The target was a winged helix-turn-helix transcriptional regulator from Archaea.

Target sequence: MSIDGVIRYSDCLINIVMVADAGCENMVTDKVKRELEMLKRHLIILKHVMENEPIGILKLAEETGIPSHKVRYSLRVLEQEGLIAASAPGAVTTERTEAFLRDLDIAIDGLQETVRGLKEIKLER

Starting nanobody, numbered sequentially along the chain: QVQLVESGGALVQPGGSLRLSCAASGFTVYSVNMRWYRQAPGKEREWVAGMKPGTNDRSYEDSVKGRFTISRDDARNTVYLQMNSLKPEDTAVYYCNVFIGRLYWGQGTQVTVSS

This is the structural model for those sequences.
């Protein structure tokens, strides 16, 4: 990776400009990574609701360090999935939350296996 | 290790009162968010009341506010639900619950409000 490494470094920037698809930050894997980070945020917020219910957006943002607009979005997603419900003093979990938690480890293991499978695909020689 | 045992459920007339107990072991009740839930026949389990750790911060579902009081006895490691002015709609199995890394439930205690 001597001189080729310097060219390869520059080639990434050149390829981004030439393709006009916003460069290296538009890699296929970045989209998947963003979805996984969003899932992580949803689960962090759900855990805090389970620990501290009833709880509102401002307190969740304070305790998690997550910006309030992202907390609001995650609570909307969790409510749509039936994992939380609104109440007068704040968000509370539902009976469906317990079923979700029982299956969560299996679902995460499946994601981990899929990611491991990606590493097994040899695309470069 | 973590255990919750509810007691005090009974058959009572409308307008009557009951005090439910939730005896806890494996943790200290003053250090965690303690909650009461109930499940009426044919319905999903619903949150009723909660007491946050280390404070007198108590919260109630609208339908029980002013009638039910959650309290804590640290010496007995026990949480109570004082239920006053009971209505037939309060008929349910009552559960206490805590989340300490995992969700823990008691076995429940039956409250029946009927003439």
């Amino acid at each position: 990776m001597s001189i080729d490494g310097v060219i390869r470094y520059s080639d990434c920037l050149i390829n981004i400009v030439m393709v006009a698809d916003a460069g290296c930050e538009n890699m296929v894997t970045d989209k998947v990574k963003r979805e996984l980070e969003m899932l992580k945020r949803h689960l962090i917020i759900l855990k805090h609701v389970m620990e501290n219910e009833p709880i509102g957006i401002l307190k969740l943002a304070e305790e998690t360090g997550i910006p309030s607009h992202k907390v609001r979005y995650s609570l909307r997603v969790l409510e749509q999935e039936g994992l939380i419900a609104a109440s007068a003093p704040g968000a509370v979990t539902t009976e469906r939350t317990e079923a979700f938690l029982r299956d969560l480890d299996i679902a995460i293991d499946g994601l981990q296996e899929t990611v491991r499978g990606l590493k097994e695909i040899k695309l470069e020689r | 290790q973590v255990q919750l045992v509810e007691s005090g459920g009974a058959l009572v007339q409308p307008g009557g009162s009951l005090r439910l107990s939730c005896a806890a072991s494996g943790f200290t009740v003053y250090s965690v968010n303690m909650r009461w839930y109930r499940q009426a026949p044919g319905k999903e389990r619903e949150w009723v009341a909660g007491m946050k750790p280390g404070t007198n911060d108590r919260s109630y579902e609208d339908s029980v506010k002013g009638r039910f009081t959650i309290s804590r006895d640290d010496a007995r490691n026990t949480v109570y639900l004082q239920m006053n002015s009971l209505k037939p709609e309060d008929t349910a199995v009552y559960y206490c619950n805590v989340f300490i890394g995992r969700l823990y439930w008691g076995q429940g205690t039956q409250v029946t409000v009927s003439s």

All structures here were computed, as was every verdict on whether a mutation strengthened, weakened or maintained binding; nothing was measured.

## Mutant 1: positions 52 and 99

The nanobody's Lys52 to Ile, in CDR2, and Phe99 to Ile, in CDR3, gave a mutant expected to be a weaker binder than the template, at this point the starting design. Lys52 had hydrogen-bonded to the backbone of target Asn52 and Pro54, while Phe99 lay against target Met50 and Glu51. The mutant could not be placed reliably on the target. Isoleucine offers neither a side-chain hydrogen bond nor a flat ring, so either loss could have mattered.

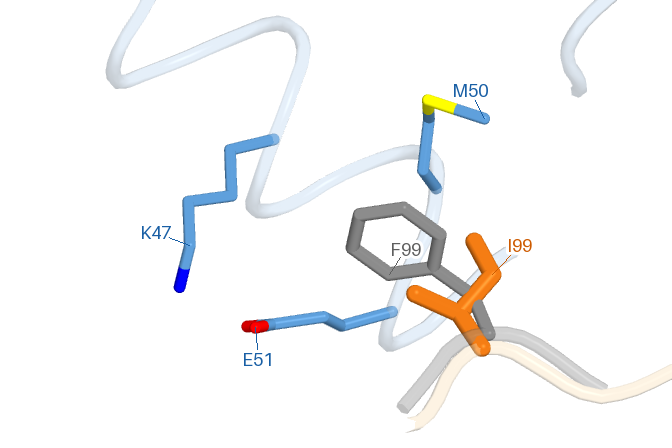
Phe99 to Ile, overlaid on the template's pose near target Lys47, Met50 and Glu51, with the old side chain gray, the new one orange and target residues blue. Throughout, dashed lines are the polar contacts of just the one model drawn; the text counts only contacts that most of the models share.

## Mutant 2: positions 35 and 103

With Arg35 to Val in CDR1 and Leu103 to Lys in CDR3, the nanobody was expected to be about as strong a binder as the template, which was retained. Arg35 had hydrogen-bonded to the backbone of target Met50 and formed a salt bridge with target Glu53, which valine only grazed. Lys103 kept leucine's packing against target Met50 and Glu98, added a hydrogen bond to target Thr93 and formed its own salt bridge with Glu53. The nanobody's Trp105 also gained packing against Glu98. Supplying the positive charge from another position may have offset the loss of arginine.

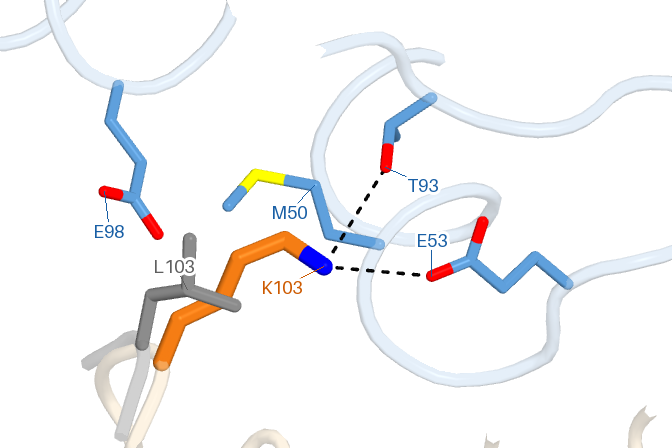
Leu103 to Lys, with target Met50, Glu53, Thr93 and Glu98.

## Mutant 3: positions 52 and 99

Combining Lys52 to Val with Phe99 to Leu was expected to make the nanobody a weaker binder. No dependable pose emerged. Valine could not reproduce lysine's hydrogen bonds to the target backbone, and leucine, though hydrophobic, lacked the broad face that had covered target Met50 and Glu51. As in the first mutant, the two effects could not be separated.

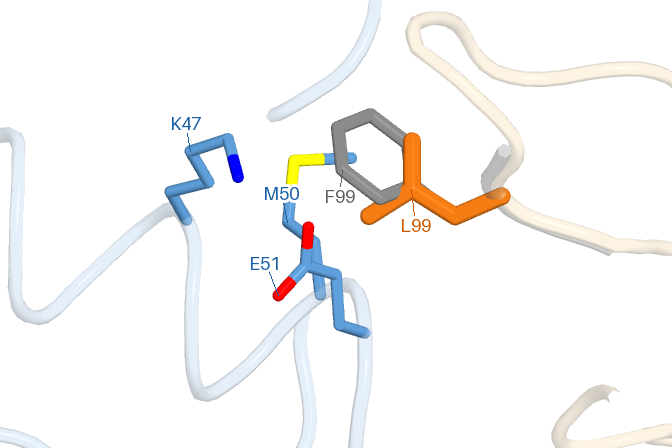
Phe99 to Leu, overlaid on the template's pose beside target Lys47, Met50 and Glu51.

## Mutant 4: positions 97 and 99

Asn97 to Asp and Phe99 to Val, both in CDR3, yielded a mutant expected to be a weaker binder. Its position on the target was uncertain. Asn97 had only brushed target Glu53, but aspartate would bring a like charge close to that glutamate. Valine would also cover less of target Met50 and Glu51 than the ring had. Repulsion, lost packing or both may have been responsible.

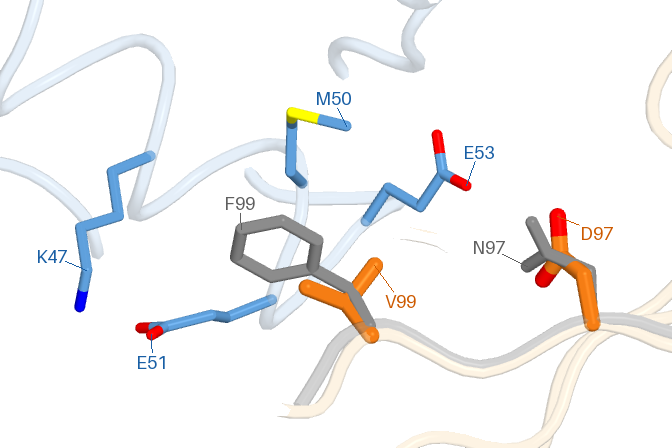
Asn97 to Asp and Phe99 to Val, overlaid on the template's pose with target Lys47, Met50, Glu51 and Glu53.

## Mutant 5: position 103

Leu103 to Ala, on its own, was expected to produce a weaker binder. Leucine had rested against target Met50 and Glu98, which lie on separate helices, and with alanine the complex could not be modelled with confidence. A lone methyl group was probably too short to span them.

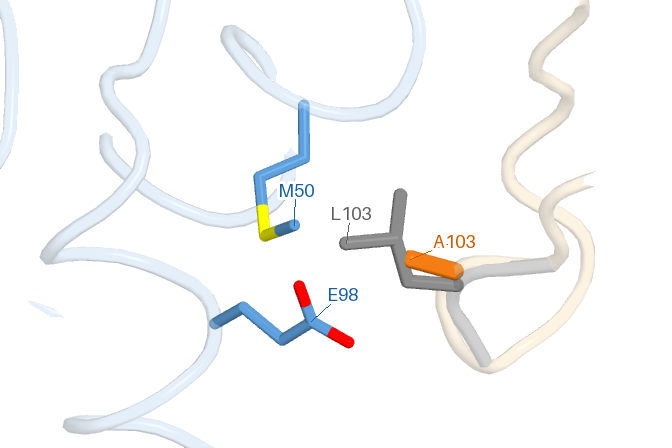
Leu103 to Ala, overlaid on the template's pose near target Met50 and Glu98.

## Mutant 6: position 59

After Ser59 to Phe in CDR2, the nanobody was expected to be a stronger binder, and this mutant became the template. Both side chains contacted Pro54 and Pro89, in two target loops. Proline rings stack well against aromatic faces, so phenylalanine probably made fuller use of the same partners than the small, polar serine. In the nanobody's framework, Glu44 also gained packing against target Glu95.

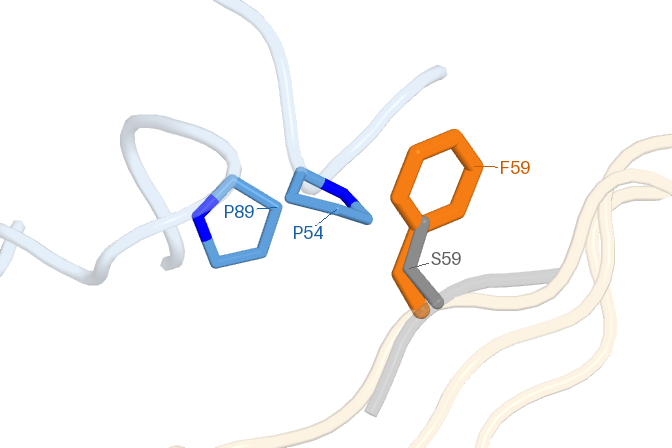
Ser59 to Phe, with target Pro54 and Pro89.

## Mutant 7: positions 33 and 99

Asn33 to Lys in CDR1, together with Phe99 to Ser, left a mutant expected to be a much weaker binder. No convincing pose was found. Asn33 had hydrogen-bonded to the backbone of target Glu51 and Glu53. Lysine might seem suited to these acidic residues, but backbone bonds depend on reach and geometry, which a longer side chain could upset. Serine simultaneously removed most of the surface that met target Met50 and Glu51.

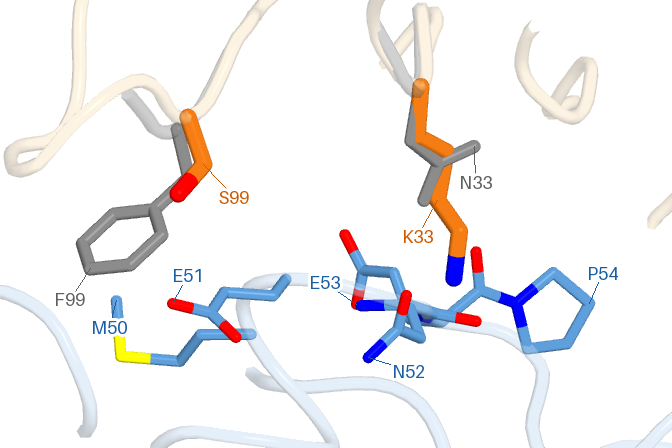
Asn33 to Lys and Phe99 to Ser, overlaid on the template's pose along target Met50 to Pro54.

## Mutant 8: positions 31 and 103

The mutant carrying Ser31 to Asp in CDR1 and Leu103 to Phe was expected to be a stronger binder, and both mutations entered the template. Position 31 made no lasting contact with the target before or after. Phe103 kept leucine's partners, target Met50 and Glu98, and extended to target Thr93, Thr97 and Leu101. The ring appeared to fill the space between the helices more completely, although this pairing could not exclude a contribution from Asp31.

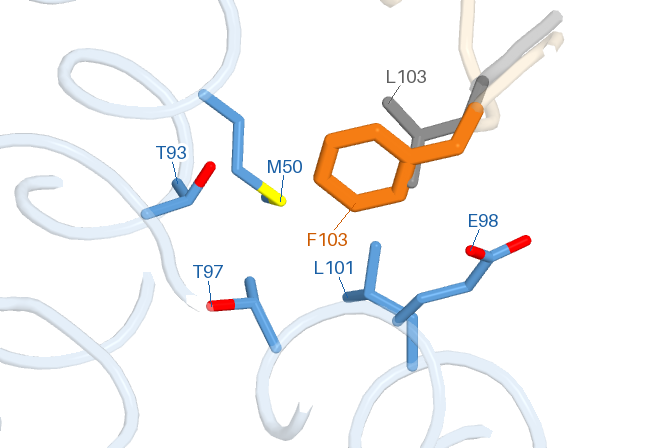
Leu103 to Phe, among target Met50, Thr93, Thr97, Glu98 and Leu101.

## Mutant 9: position 103

Phe103 to Ser was expected to make a far weaker binder. The ring's packing, from target Met50 across to Leu101, gave way to a complex with no reliable arrangement. As with alanine, a small side chain probably left this partly hydrophobic site unfilled.

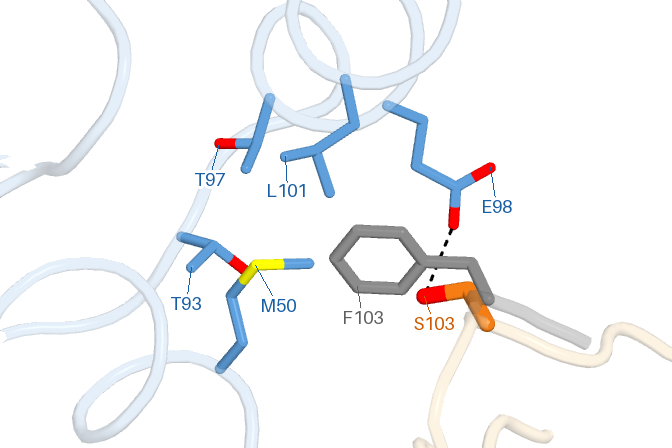
Phe103 to Ser, with target Met50, Thr93, Thr97, Glu98 and Leu101.

## Mutant 10: position 103

Phe103 to Leu restored the original residue, and the result was expected to be a weaker binder than the template. Leucine still met target Met50 and Glu98 but lost Thr93, Thr97 and Leu101. Because the nanobody kept Asp31, this comparison isolated a benefit of phenylalanine, most likely its wider packing.

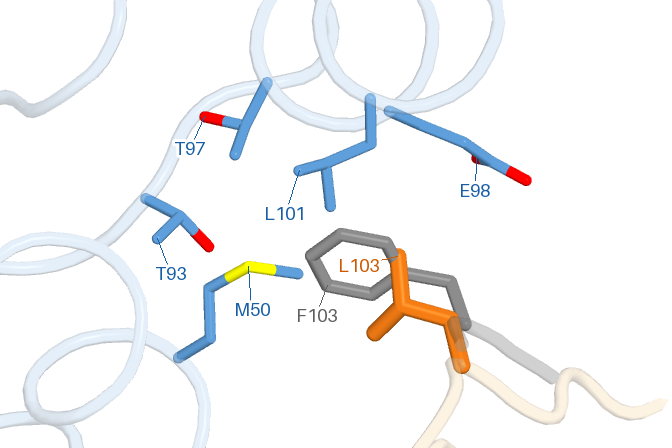
Phe103 to Leu, beside target Met50, Thr93, Thr97, Glu98 and Leu101.

## Mutant 11: positions 35 and 99

When Arg35 to Gly was paired with Phe99 to Leu, the nanobody was expected to be a much weaker binder. Its pose was unresolved. Glycine removed the salt bridge to target Glu53 and the hydrogen bond to the target's Met50 backbone, while leucine replaced the ring lying on Met50 and Glu51. Unlike the second mutant, this one supplied no substitute positive charge, which may have contributed.

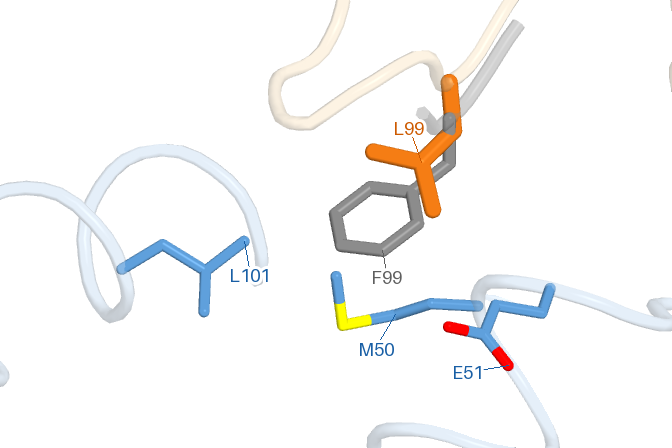
Phe99 to Leu, with target Met50, Glu51 and Leu101.

## Mutant 12: positions 32 and 99

Val32 to Thr in CDR1 and Phe99 to Tyr produced a mutant expected to be a stronger binder, which took over as the template. Neither residue at position 32 held a steady contact with the target, and Tyr99 lay against target Met50 and Glu51 just as phenylalanine had. Keeping the ring evidently preserved that packing, but the contacts did not explain the gain, and neither mutation could be credited alone.

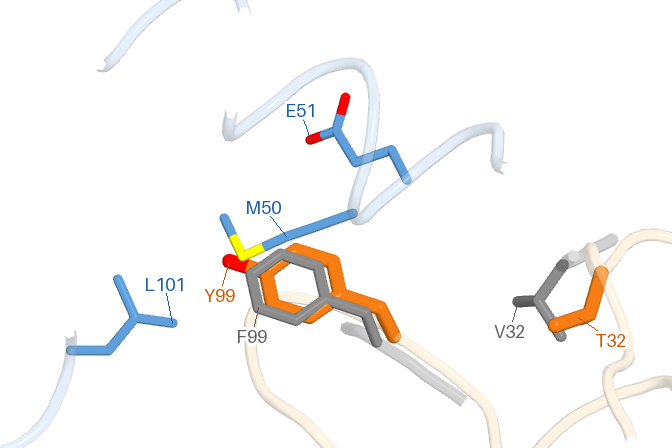
Val32 to Thr and Phe99 to Tyr, with target Met50, Glu51 and Leu101.

## Mutant 13: positions 59 and 103

Making Phe59 to Tyr along with Phe103 to Val was expected to give a far weaker binder. Tyr59 stayed against target Pro54 and Pro89. Val103, however, scarcely reached target Met50 and lost the ring's contacts with target Thr97, Glu98 and Leu101. The short, branched side chain was the likelier cause, suggesting that hydrophobicity without reach was insufficient here.

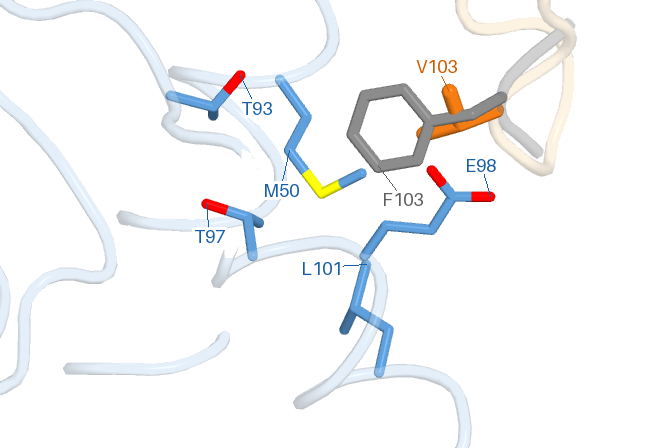
Phe103 to Val, near target Met50, Thr93, Thr97, Glu98 and Leu101.

## Mutant 14: positions 35 and 99

With Arg35 to Tyr and Tyr99 to Asp, a much weaker binder was expected. The mutant had no trustworthy pose. Tyrosine could not replace arginine's salt bridge to target Glu53, and aspartate exchanged the ring on target Met50 for a negative charge close to target Glu51. Both mutations plausibly made the nanobody a poorer match for this acidic stretch.

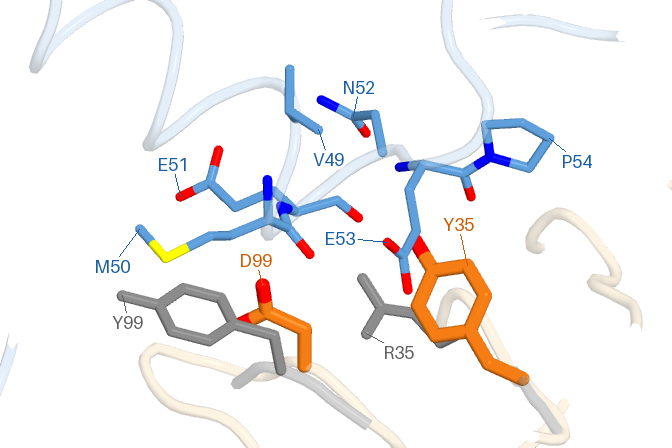
Arg35 to Tyr and Tyr99 to Asp, overlaid on the template's pose along target Val49 to Pro54.

## Mutant 15: position 35

The single mutation Arg35 to Leu was expected to leave the nanobody a weaker binder. Leucine still lay against target Glu53 but formed neither the salt bridge nor the hydrogen bond to the target's Met50 backbone. The nanobody's Asn33 also lost its bond to the backbone of target Glu51, and its Glu44 no longer packed against target Glu95. Arginine's charged, hydrogen-bonding tip therefore seemed to matter, perhaps partly by steadying other contacts.

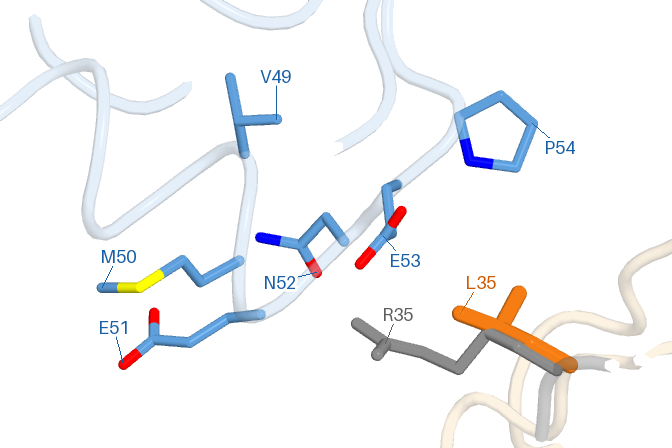
Arg35 to Leu, with target Val49 to Pro54.

## Mutant 16: positions 33 and 99

Asn33 to Gln with Tyr99 to Lys resulted in a mutant expected to be a far weaker binder. It could not be positioned with confidence. Glutamine kept the amide but lengthened its tether, possibly spoiling the bonds to the backbone of target Glu51 and Glu53. Lysine offered a charge complementary to Glu51 but gave up the ring against target Met50. Adding positive charge was not enough in this combination.

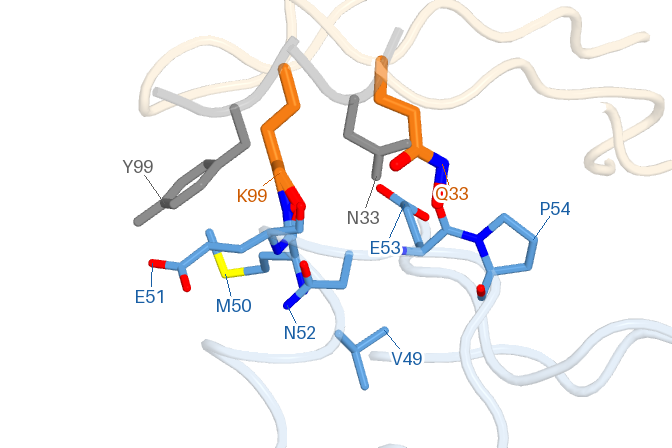
Asn33 to Gln and Tyr99 to Lys, beside target Val49 to Pro54.

## Mutant 17: positions 35 and 103

The nanobody with Arg35 to Leu and Phe103 to Met was expected to be a much weaker binder. Leu35 again kept only packing against target Glu53. Met103 touched target Thr93 in place of Met50, Thr97, Glu98 and Leu101, and the nanobody's Gln39 lost a hydrogen bond to target Glu95. The drop exceeded that for Arg35 to Leu alone, suggesting that flexible methionine was a poor substitute for the ring.

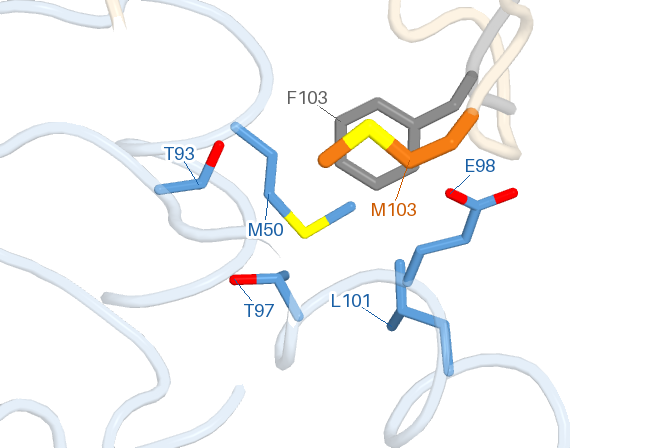
Phe103 to Met, with target Met50, Thr93, Thr97, Glu98 and Leu101.

## Mutant 18: position 59

Phe59 to Tyr by itself was expected to leave an about equally strong binder, so the template kept phenylalanine. Either ring rested on target Pro54 and Pro89, and the hydroxyl added no evident interaction. This pointed to Phe103 to Val as the main source of the loss in mutant 13.

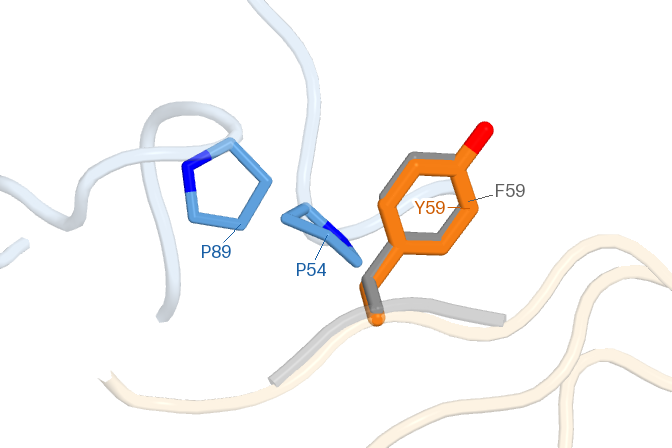
Phe59 to Tyr, against target Pro54 and Pro89.

## The final design and the target's preferences

The best design was mutant 12, which had accumulated Ser31 to Asp, Val32 to Thr, Ser59 to Phe, Phe99 to Tyr and Leu103 to Phe. It was expected to be a far stronger binder than the starting nanobody, with moderate confidence in the modelled interface.

Final sequence: QVQLVESGGALVQPGGSLRLSCAASGFTVYDTNMRWYRQAPGKEREWVAGMKPGTNDRFYEDSVKGRFTISRDDARNTVYLQMNSLKPEDTAVYYCNVYIGRFYWGQGTQVTVSS

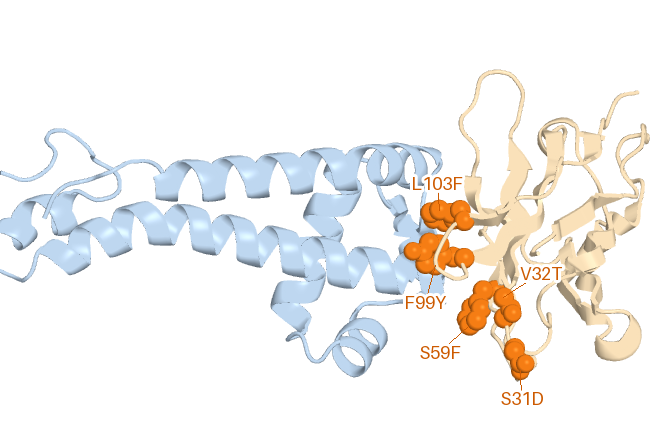
The whole final complex, with the target pale blue, the nanobody pale orange and side chains that differ from the start as orange spheres.

The predictions favored aromatic side chains at three nanobody positions. The clearest case was Phe103, spanning target Met50, Thr97, Glu98 and Leu101. Position 59 suited either phenylalanine or tyrosine against target Pro54 and Pro89. At position 99, against target Met50 and Glu51, every non-aromatic replacement fared worse, though always alongside a second mutation.

They also favored a positive charge at target Glu53, supplied by Arg35 or, in one mutant, Lys103. The nanobody's Asn33 and Lys52 bonded to the target backbone from Glu51 to Pro54 and seemed worth keeping, although neither was changed alone.

The nanobody's framework carried the rest, untested by mutation. Tyr37 hydrogen-bonded to target Glu53 and Thr93, and Trp47 packed against target Pro54, Ser87, Pro89 and Val92. Framework residues Gln39, Glu44, Arg45 and Trp105 engaged the target helix at Glu95, Arg96 and Glu98.

The predictions argued against small or aliphatic replacements for Phe103, against removing Arg35 without replacing its charge and, more tentatively, against losing the ring at 99 or placing aspartate at 97 or 99, close to the target's glutamates.